Mutating a minibinder against an archaeal Toprim domain protein

The target was a Toprim domain-containing protein from Candidatus Woesearchaeota: MKEEDQKKDESVFLSEWISDVRTCDKAIIVEGTSDKRALAFFEIKNIFTLRRPLYLVCEEIAYKFKDAIILTDFDRKGKELYGKLNHELSQLGVRIDRRFREELFKETKLSQIEGLIRYWKRCSINKEL

The starting binder was a 63-residue minibinder: QSPYAPYSPAQIEQFLTFNRIMLEKLANGEGGEGELTEEEKELNEKVMEYIRRARAELERLQQ

Backbone model:
Amino acid sequence: MKEEDQKKDESVFLSEWISDVRTCDKAIIVEGTSDKRALAFFEIKNIFTLRRPLYLVCEEIAYKFKDAIILTDFDRKGKELYGKLNHELSQLGVRIDRRFREELFKETKLSQIEGLIRYWKRCSINKEL
Amino acid sequence: QSPYAPYSPAQIEQFLTFNRIMLEKLANGEGGEGELTEEEKELNEKVMEYIRRARAELERLQQ
């Protein structure tokens, strides 16, 4: 409210966000293979899907990483998954970096990670001049 | 209005390079989004030119 309105071009925001996720050394959790494919297009590594029981995914992450980014969908089910993952990973000592999910929600209208490529294309190509 | 305002010249250069690489991947059919139409390619070039001009002006000015 009082702050911000920091003007930020959406296409520049997204490119920076993607670059920061790509260069971090954190586990990145998405719901399914379509989400993973969208992130992999941008050369993002360390992507884990929820195609196995949550505890096994979380234990694998905790074995390899100290920090994780949770990028489940922004709908009600995705928020529920976020809470479960945050709880499980935190119990295993993994720190959750909330910035990336929160920034994406605040700065874009993207609802699912699997739509990231189309969303980025739209922002980058159809920008008003 | 100006997309370069909070960004350094190095950040702008990285943004332009990143976007160009990714648009080339899309044009080659990667990502499953289909290739860009000619109209989309032209519009993208105008956007990239605007950002390049903004970067150049920022770098030149200094203040």
């Amino acid at each position: 409210m009082k702050e911000e309105d920091q003007k930020k071009d959406e296409s520049v925001f997204l490119s920076e966000w993607i670059s920061d996720v790509r260069t971090c050394d954190k586990a990145i959790i998405v719901e399914g293979t379509s989400d993973k494919r969208a992130l992999a297009f941008f050369e993002i590594k360390n992507i884990f899907t929820l195609r196995r029981p949550l505890y096994l995914v979380c234990e694998e992450i905790a074995y390899k990483f100290k920090d994780a980014i949770i990028l489940t969908d922004f709908d009600r089910k995705g928020k529920e998954l976020y809470g479960k993952l945050n709880h499980e990973l935190s119990q295993l000592g993994v720190r959750i970096d909330r910035r990336f999910r929160e920034e994406l929600f605040k700065e874009t209208k993207l609802s699912q990670i699997e739509g990231l490529i189309r969303y980025w294309k739209r922002c980058s190509i159809n920008k008003e001049l | 209005q100006s997309p370069y305002a909070p960004y350094s010249p190095a950040q702008i250069e990285q943004f332009l390079t990143f976007n160009r690489i990714m648009l080339e991947k899309l044009a080659n059919g990667e990502g499953g989004e289909g290739e860009l139409t000619e109209e989309e390619k032209e519009l993208n070039e105008k956007v990239m030119e605007y950002i390049r001009r903004a970067r150049a002006e920022l770098e030149r000015l200094q203040q």

All structures and outcomes here were computed, and none was checked by experiment.

The first design carried T37S, in a loop of the starting binder, which had no reliable placement on the target. With T37S installed, the binder was predicted to be equivalent. Its placement stayed uncertain, and the starting sequence remained the incumbent, the best design so far.

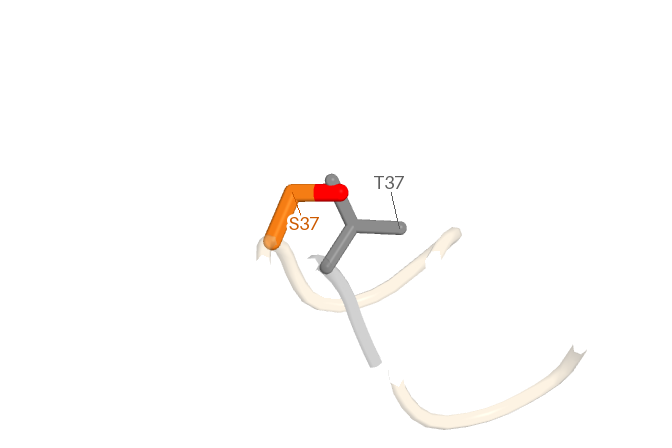
T37S is shown with the old side chain gray and the new one orange; target residues, blue in close-ups, are too distant to appear here. Throughout, dashed lines are the polar contacts of just the one model drawn; the description keeps to bonds found in a majority of the models.

K46L replaced a lysine in the binder's second helix that had no dependable contacts. The calculation estimated that it diminished binding. The leucine version had no settled position either, so contacts could not explain the loss.

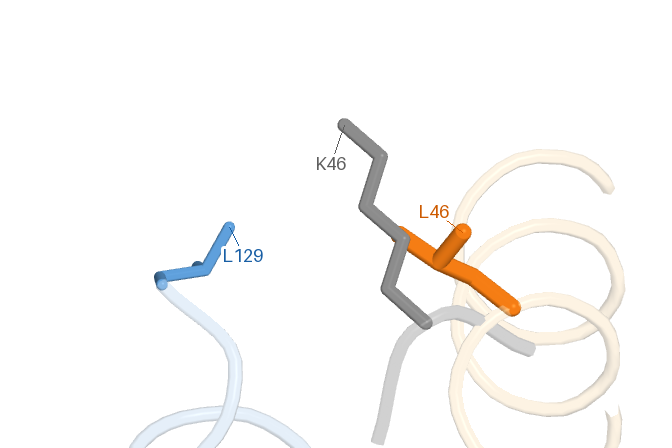
K46L is shown with target L129.

E33K reversed the charge of a binder loop residue with no established partners. It yielded a looser binder in the prediction and was dropped. The complex remained too uncertain to suggest why.

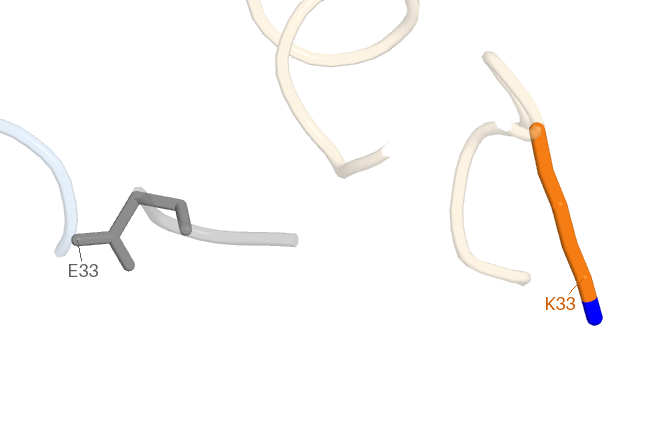
E33K is shown with the old binder laid onto the new pose and no target residue in range.

F18Y added a hydroxyl to a ring in the binder's first helix, whose contacts were also unresolved. Predicted affinity stood below that of the incumbent. Without a trustworthy placement the cause was unclear, and phenylalanine stayed.

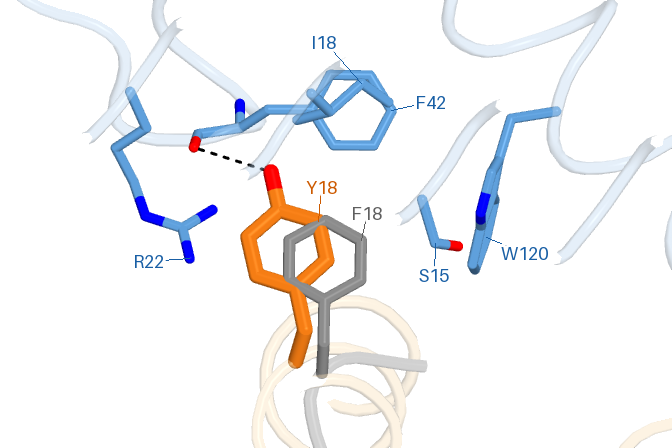
F18Y is shown among target S15, I18, R22, F42 and W120.

K25R exchanged one positive side chain for another in the first helix, again with no defined contacts beforehand. The computed verdict was probably no real difference. The binder still lacked a clear position, and the mutation was not kept.

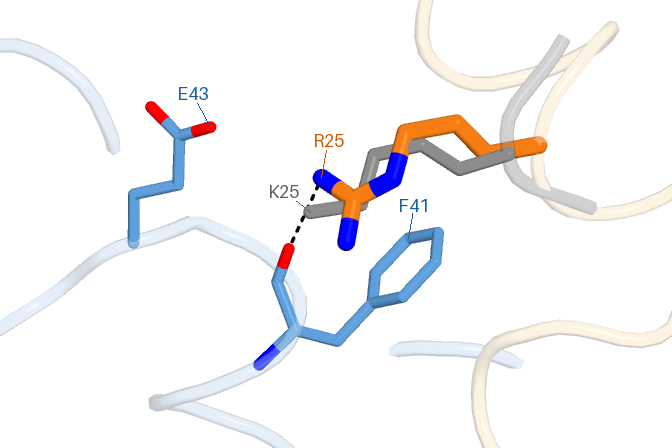
K25R is shown with target F41 and E43.

N19Y put a large aromatic ring in place of a small first-helix amide with no assignable partner. When it was introduced, the modelled complex was tighter. The binder now had a credible placement, with Y19 resting against target S15. The ring probably supplied packing surface that asparagine could not. This design became the incumbent.

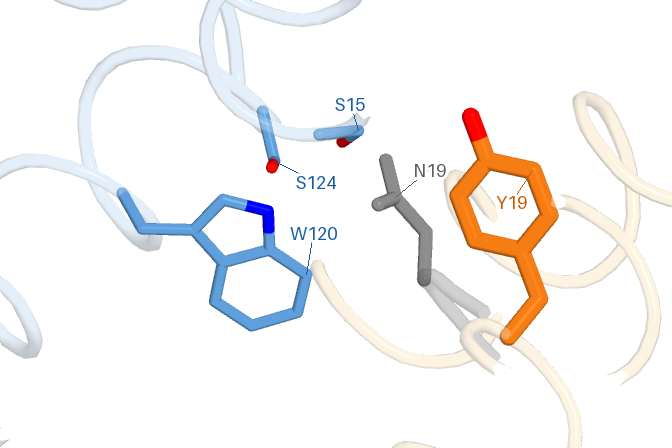
N19Y is shown with target S15, W120 and S124.

Y50F removed the hydroxyl from a second-helix tyrosine that lay against target S11 and hydrogen-bonded to it. With Y50F installed, the binder was predicted to be inferior. Its placement became uncertain again, suggesting that a wholly nonpolar side chain suited this position poorly.

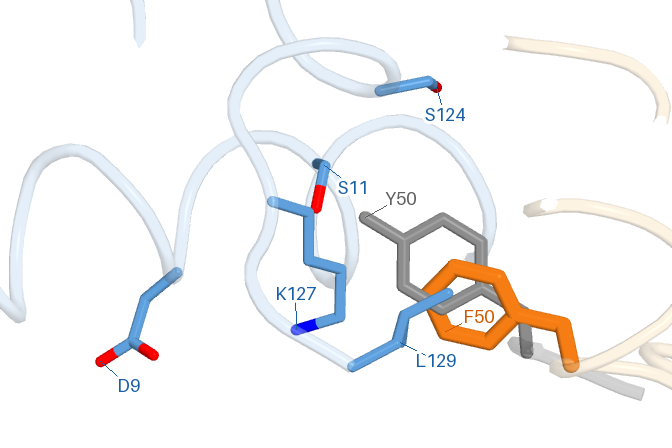
Y50F is shown with target D9, S11, S124, K127 and L129.

E30V changed a binder loop glutamate that only grazed target F41. Binding was estimated to fall. Valine made no lasting contact with the target, and so slight a change in contacts explained little. A branched, greasy residue may simply have fitted the loop less well.

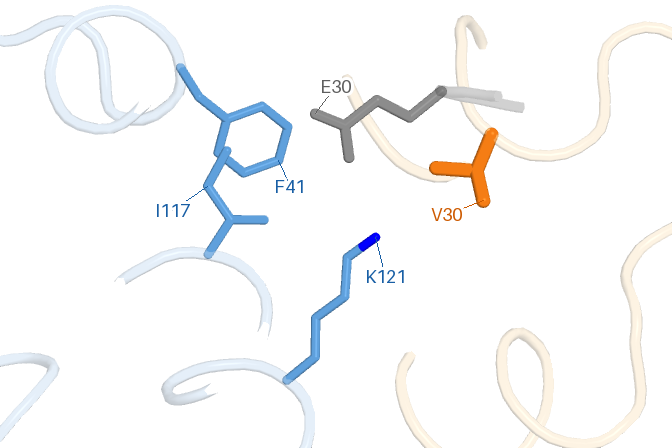
E30V is shown with target F41, I117 and K121.

K25R was then applied to the N19Y incumbent. Here the lysine lay along target F41 and E43, hydrogen-bonding to the backbone of the former and forming a salt bridge with the latter. The mutation yielded a far looser binder in the prediction, with no reliable placement. Arginine kept the charge, so its longer reach and broad, flat tip were the likelier problem.

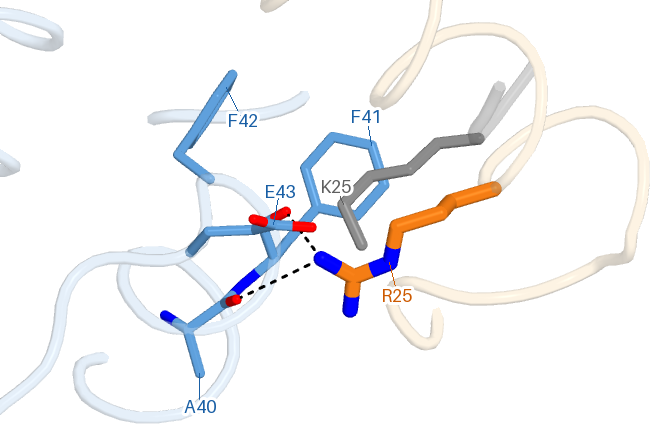
K25R is shown with target A40, F41, F42 and E43.

Q14K altered a first-helix glutamine that hydrogen-bonded to target T23. Predicted affinity stood far above that of the incumbent. The lysine kept a hydrogen bond to T23, packed against it, and added a salt bridge to target D20. Those two residues sat about a helical turn apart, and a long, positive side chain probably gained by serving both. Q14K/N19Y became the incumbent.

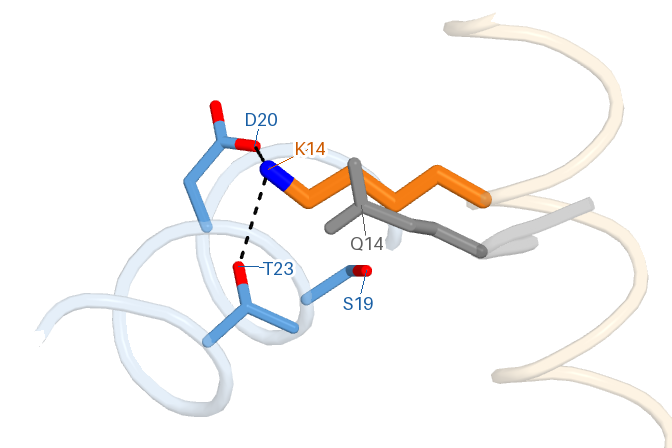
Q14K is shown with target S19, D20 and T23.

N44D placed a negative charge on the binder's second helix, where asparagine had no persistent contact with the target. The computed verdict was probably a large loss in affinity. The binder no longer held a definite position, an effect that direct contacts did not explain.

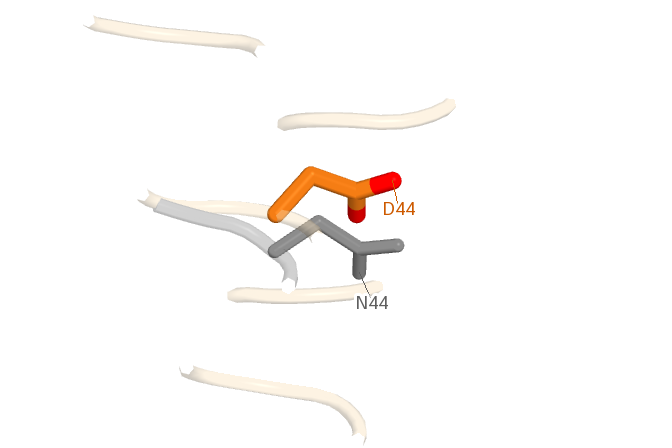
N44D is shown with no target residue near enough to draw.

K25F put an aromatic ring in place of the binder lysine that engaged target E43 and the backbone of F41. When it was introduced, the modelled complex was far weaker, and its arrangement became uncertain. Phenylalanine can form neither the salt bridge nor the hydrogen bond, which likely accounted for the drop.

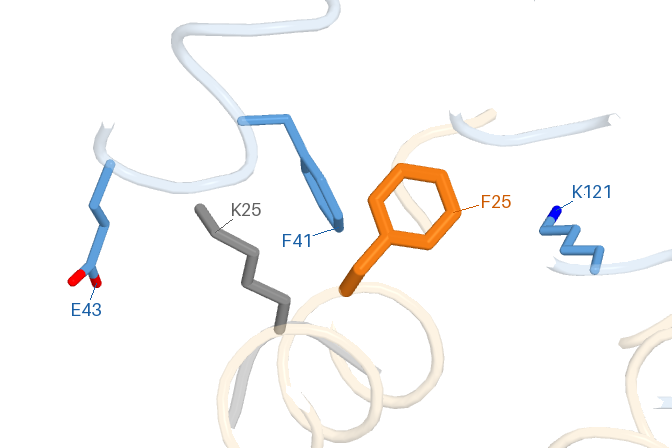
K25F is shown with target F41, E43 and K121.

K25R returned, now on Q14K/N19Y, where the lysine had those same ties to target F41 and E43. With arginine installed, the binder was predicted to be inferior. R25 still leaned on F41, but the backbone hydrogen bond and the salt bridge were gone. The site appeared to need lysine's geometry as well as its charge.

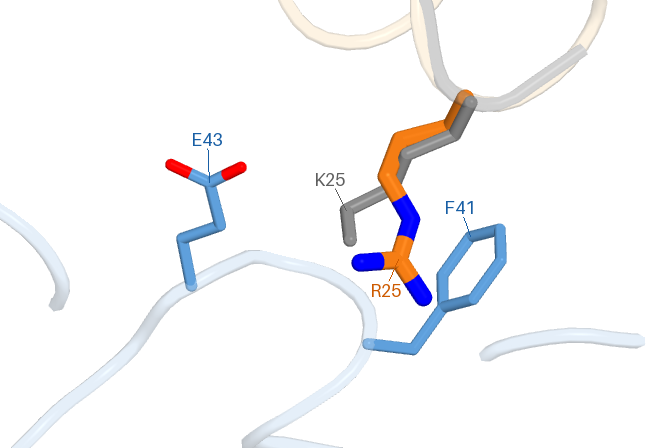
K25R is shown beside target F41 and E43.

Y50F was also tried on this incumbent, in which the tyrosine hydrogen-bonded to target S11 and the backbone of S124 while packing against S124 and L129. The calculation estimated that it greatly diminished binding. F50 held no stable contact. Elsewhere, binder K14 lost its hydrogen bond to target T23, and binder V47 came away from target W120. A bulky ring with no polar tip may have shifted how the whole binder sat.

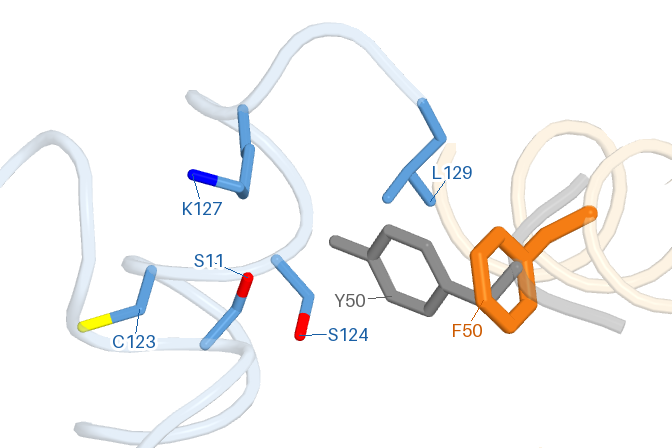
Y50F is shown with target S11, C123, S124, K127 and L129.

Y50Q replaced the same tyrosine, with its links to target S11, S124 and L129, by a flexible amide. It yielded a tighter binder in the prediction. Yet Q50 merely brushed target V12, so the contacts did not explain the gain, and the tyrosine's hydrogen bonds were evidently dispensable. One reading that fitted all three residues was that this position favored polarity and had no need of a ring. Q14K/N19Y/Y50Q became the incumbent.

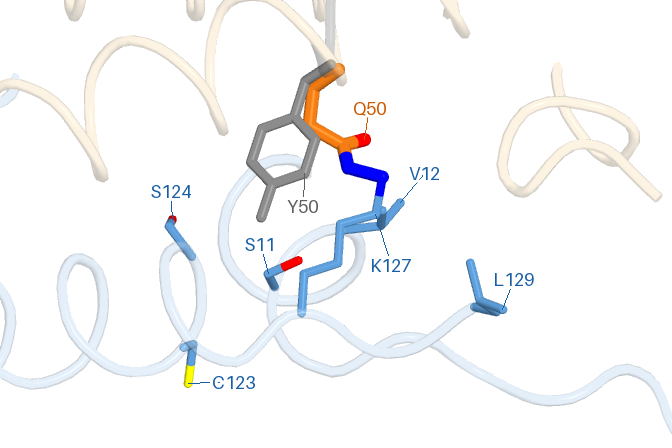
Y50Q is shown with target S11, V12, C123, S124, K127 and L129.

K46L was revisited with the binder's lysine now resting against target S124 and I125. Predicted affinity stood far below that of the incumbent. Leucine kept both partners and also reached target K121. Binder P3 picked up target D9 and V12, and binder Y19 gained a hydrogen bond to target S15. However, binder K14, F18 and E39 lost their packing against target T23, W120 and I125, respectively. The interface seemed to have rearranged, giving up contacts worth more than those it gained.

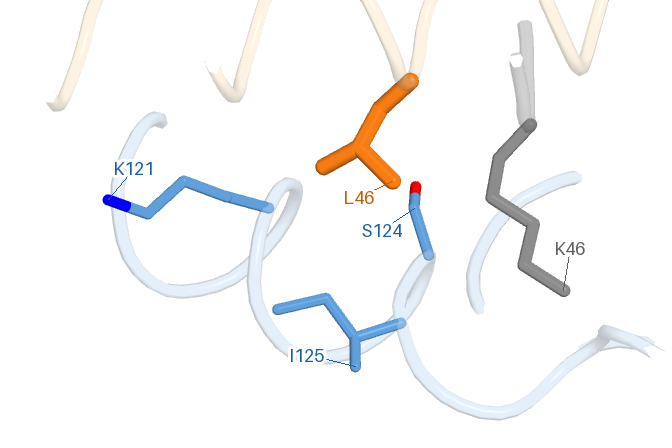
K46L is shown with target K121, S124 and I125.

N44D was applied to the triple mutant, where the asparagine again had no lasting target partner. The computed verdict was probably no real difference, and the incumbent stayed. Aspartate found no steady partner either, although binder K14 gained packing against target D20. The same mutation had been very costly before Y50Q, so its effect apparently depended on the surrounding sequence.

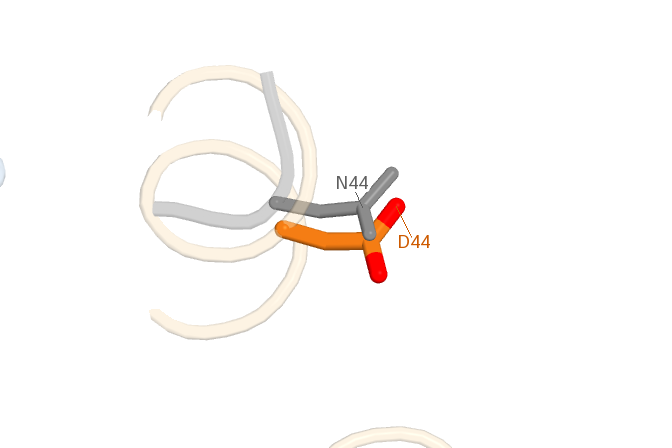
N44D is shown with no target residue within drawing range.

The best design overall was Q14K/N19Y/Y50Q, with a confidently modelled interface and predicted binding far better than that of the start: QSPYAPYSPAQIEKFLTFYRIMLEKLANGEGGEGELTEEEKELNEKVMEQIRRARAELERLQQ

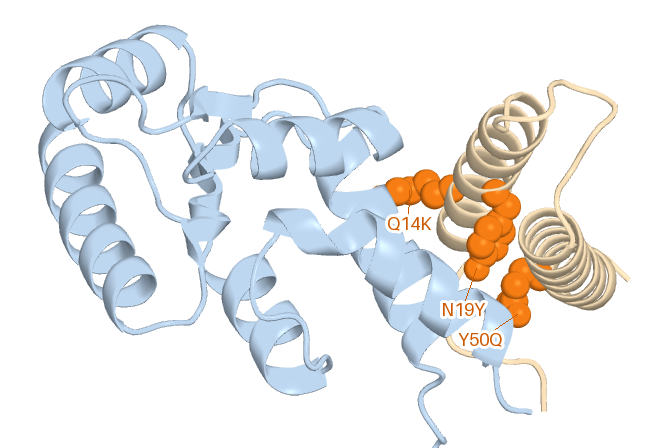
The whole final complex is shown with the target pale blue, the binder pale orange, and the Q14K/N19Y/Y50Q side chains as orange spheres.

Against this target, the predictions favored a hydrophobic center flanked by well-placed lysines. In that center, binder F18, M22, L43 and V47 gathered around target W120, with F18 and M22 also meeting target F42. Aromatic residues lined the target helix bearing V12, S15 and E16: binder F15 touched all three, Y4 met V12, Y7 hydrogen-bonded to E16, and Y19 covered S15. Binder I21 lay against target R22 and E43, while binder E39, E42, L43 and K46 surrounded target I125. Many of these positions were never mutated, so their roles rested on the modelled structure alone.

The clearest preferences in the binder were tyrosine at 19, lysine at 14 to reach target D20 and T23, and lysine at 25 to engage target E43 and the backbone of F41. The predictions also favored keeping lysine at 46 and using a polar residue at 50, where glutamine did best. They disfavored arginine or phenylalanine at 25 once the binder was seated, phenylalanine at 50, and leucine at 46 despite its added contacts. With less structural explanation, they also counted against tyrosine at 18 and the loop mutations E30V and E33K, while aspartate at 44 was neutral at best.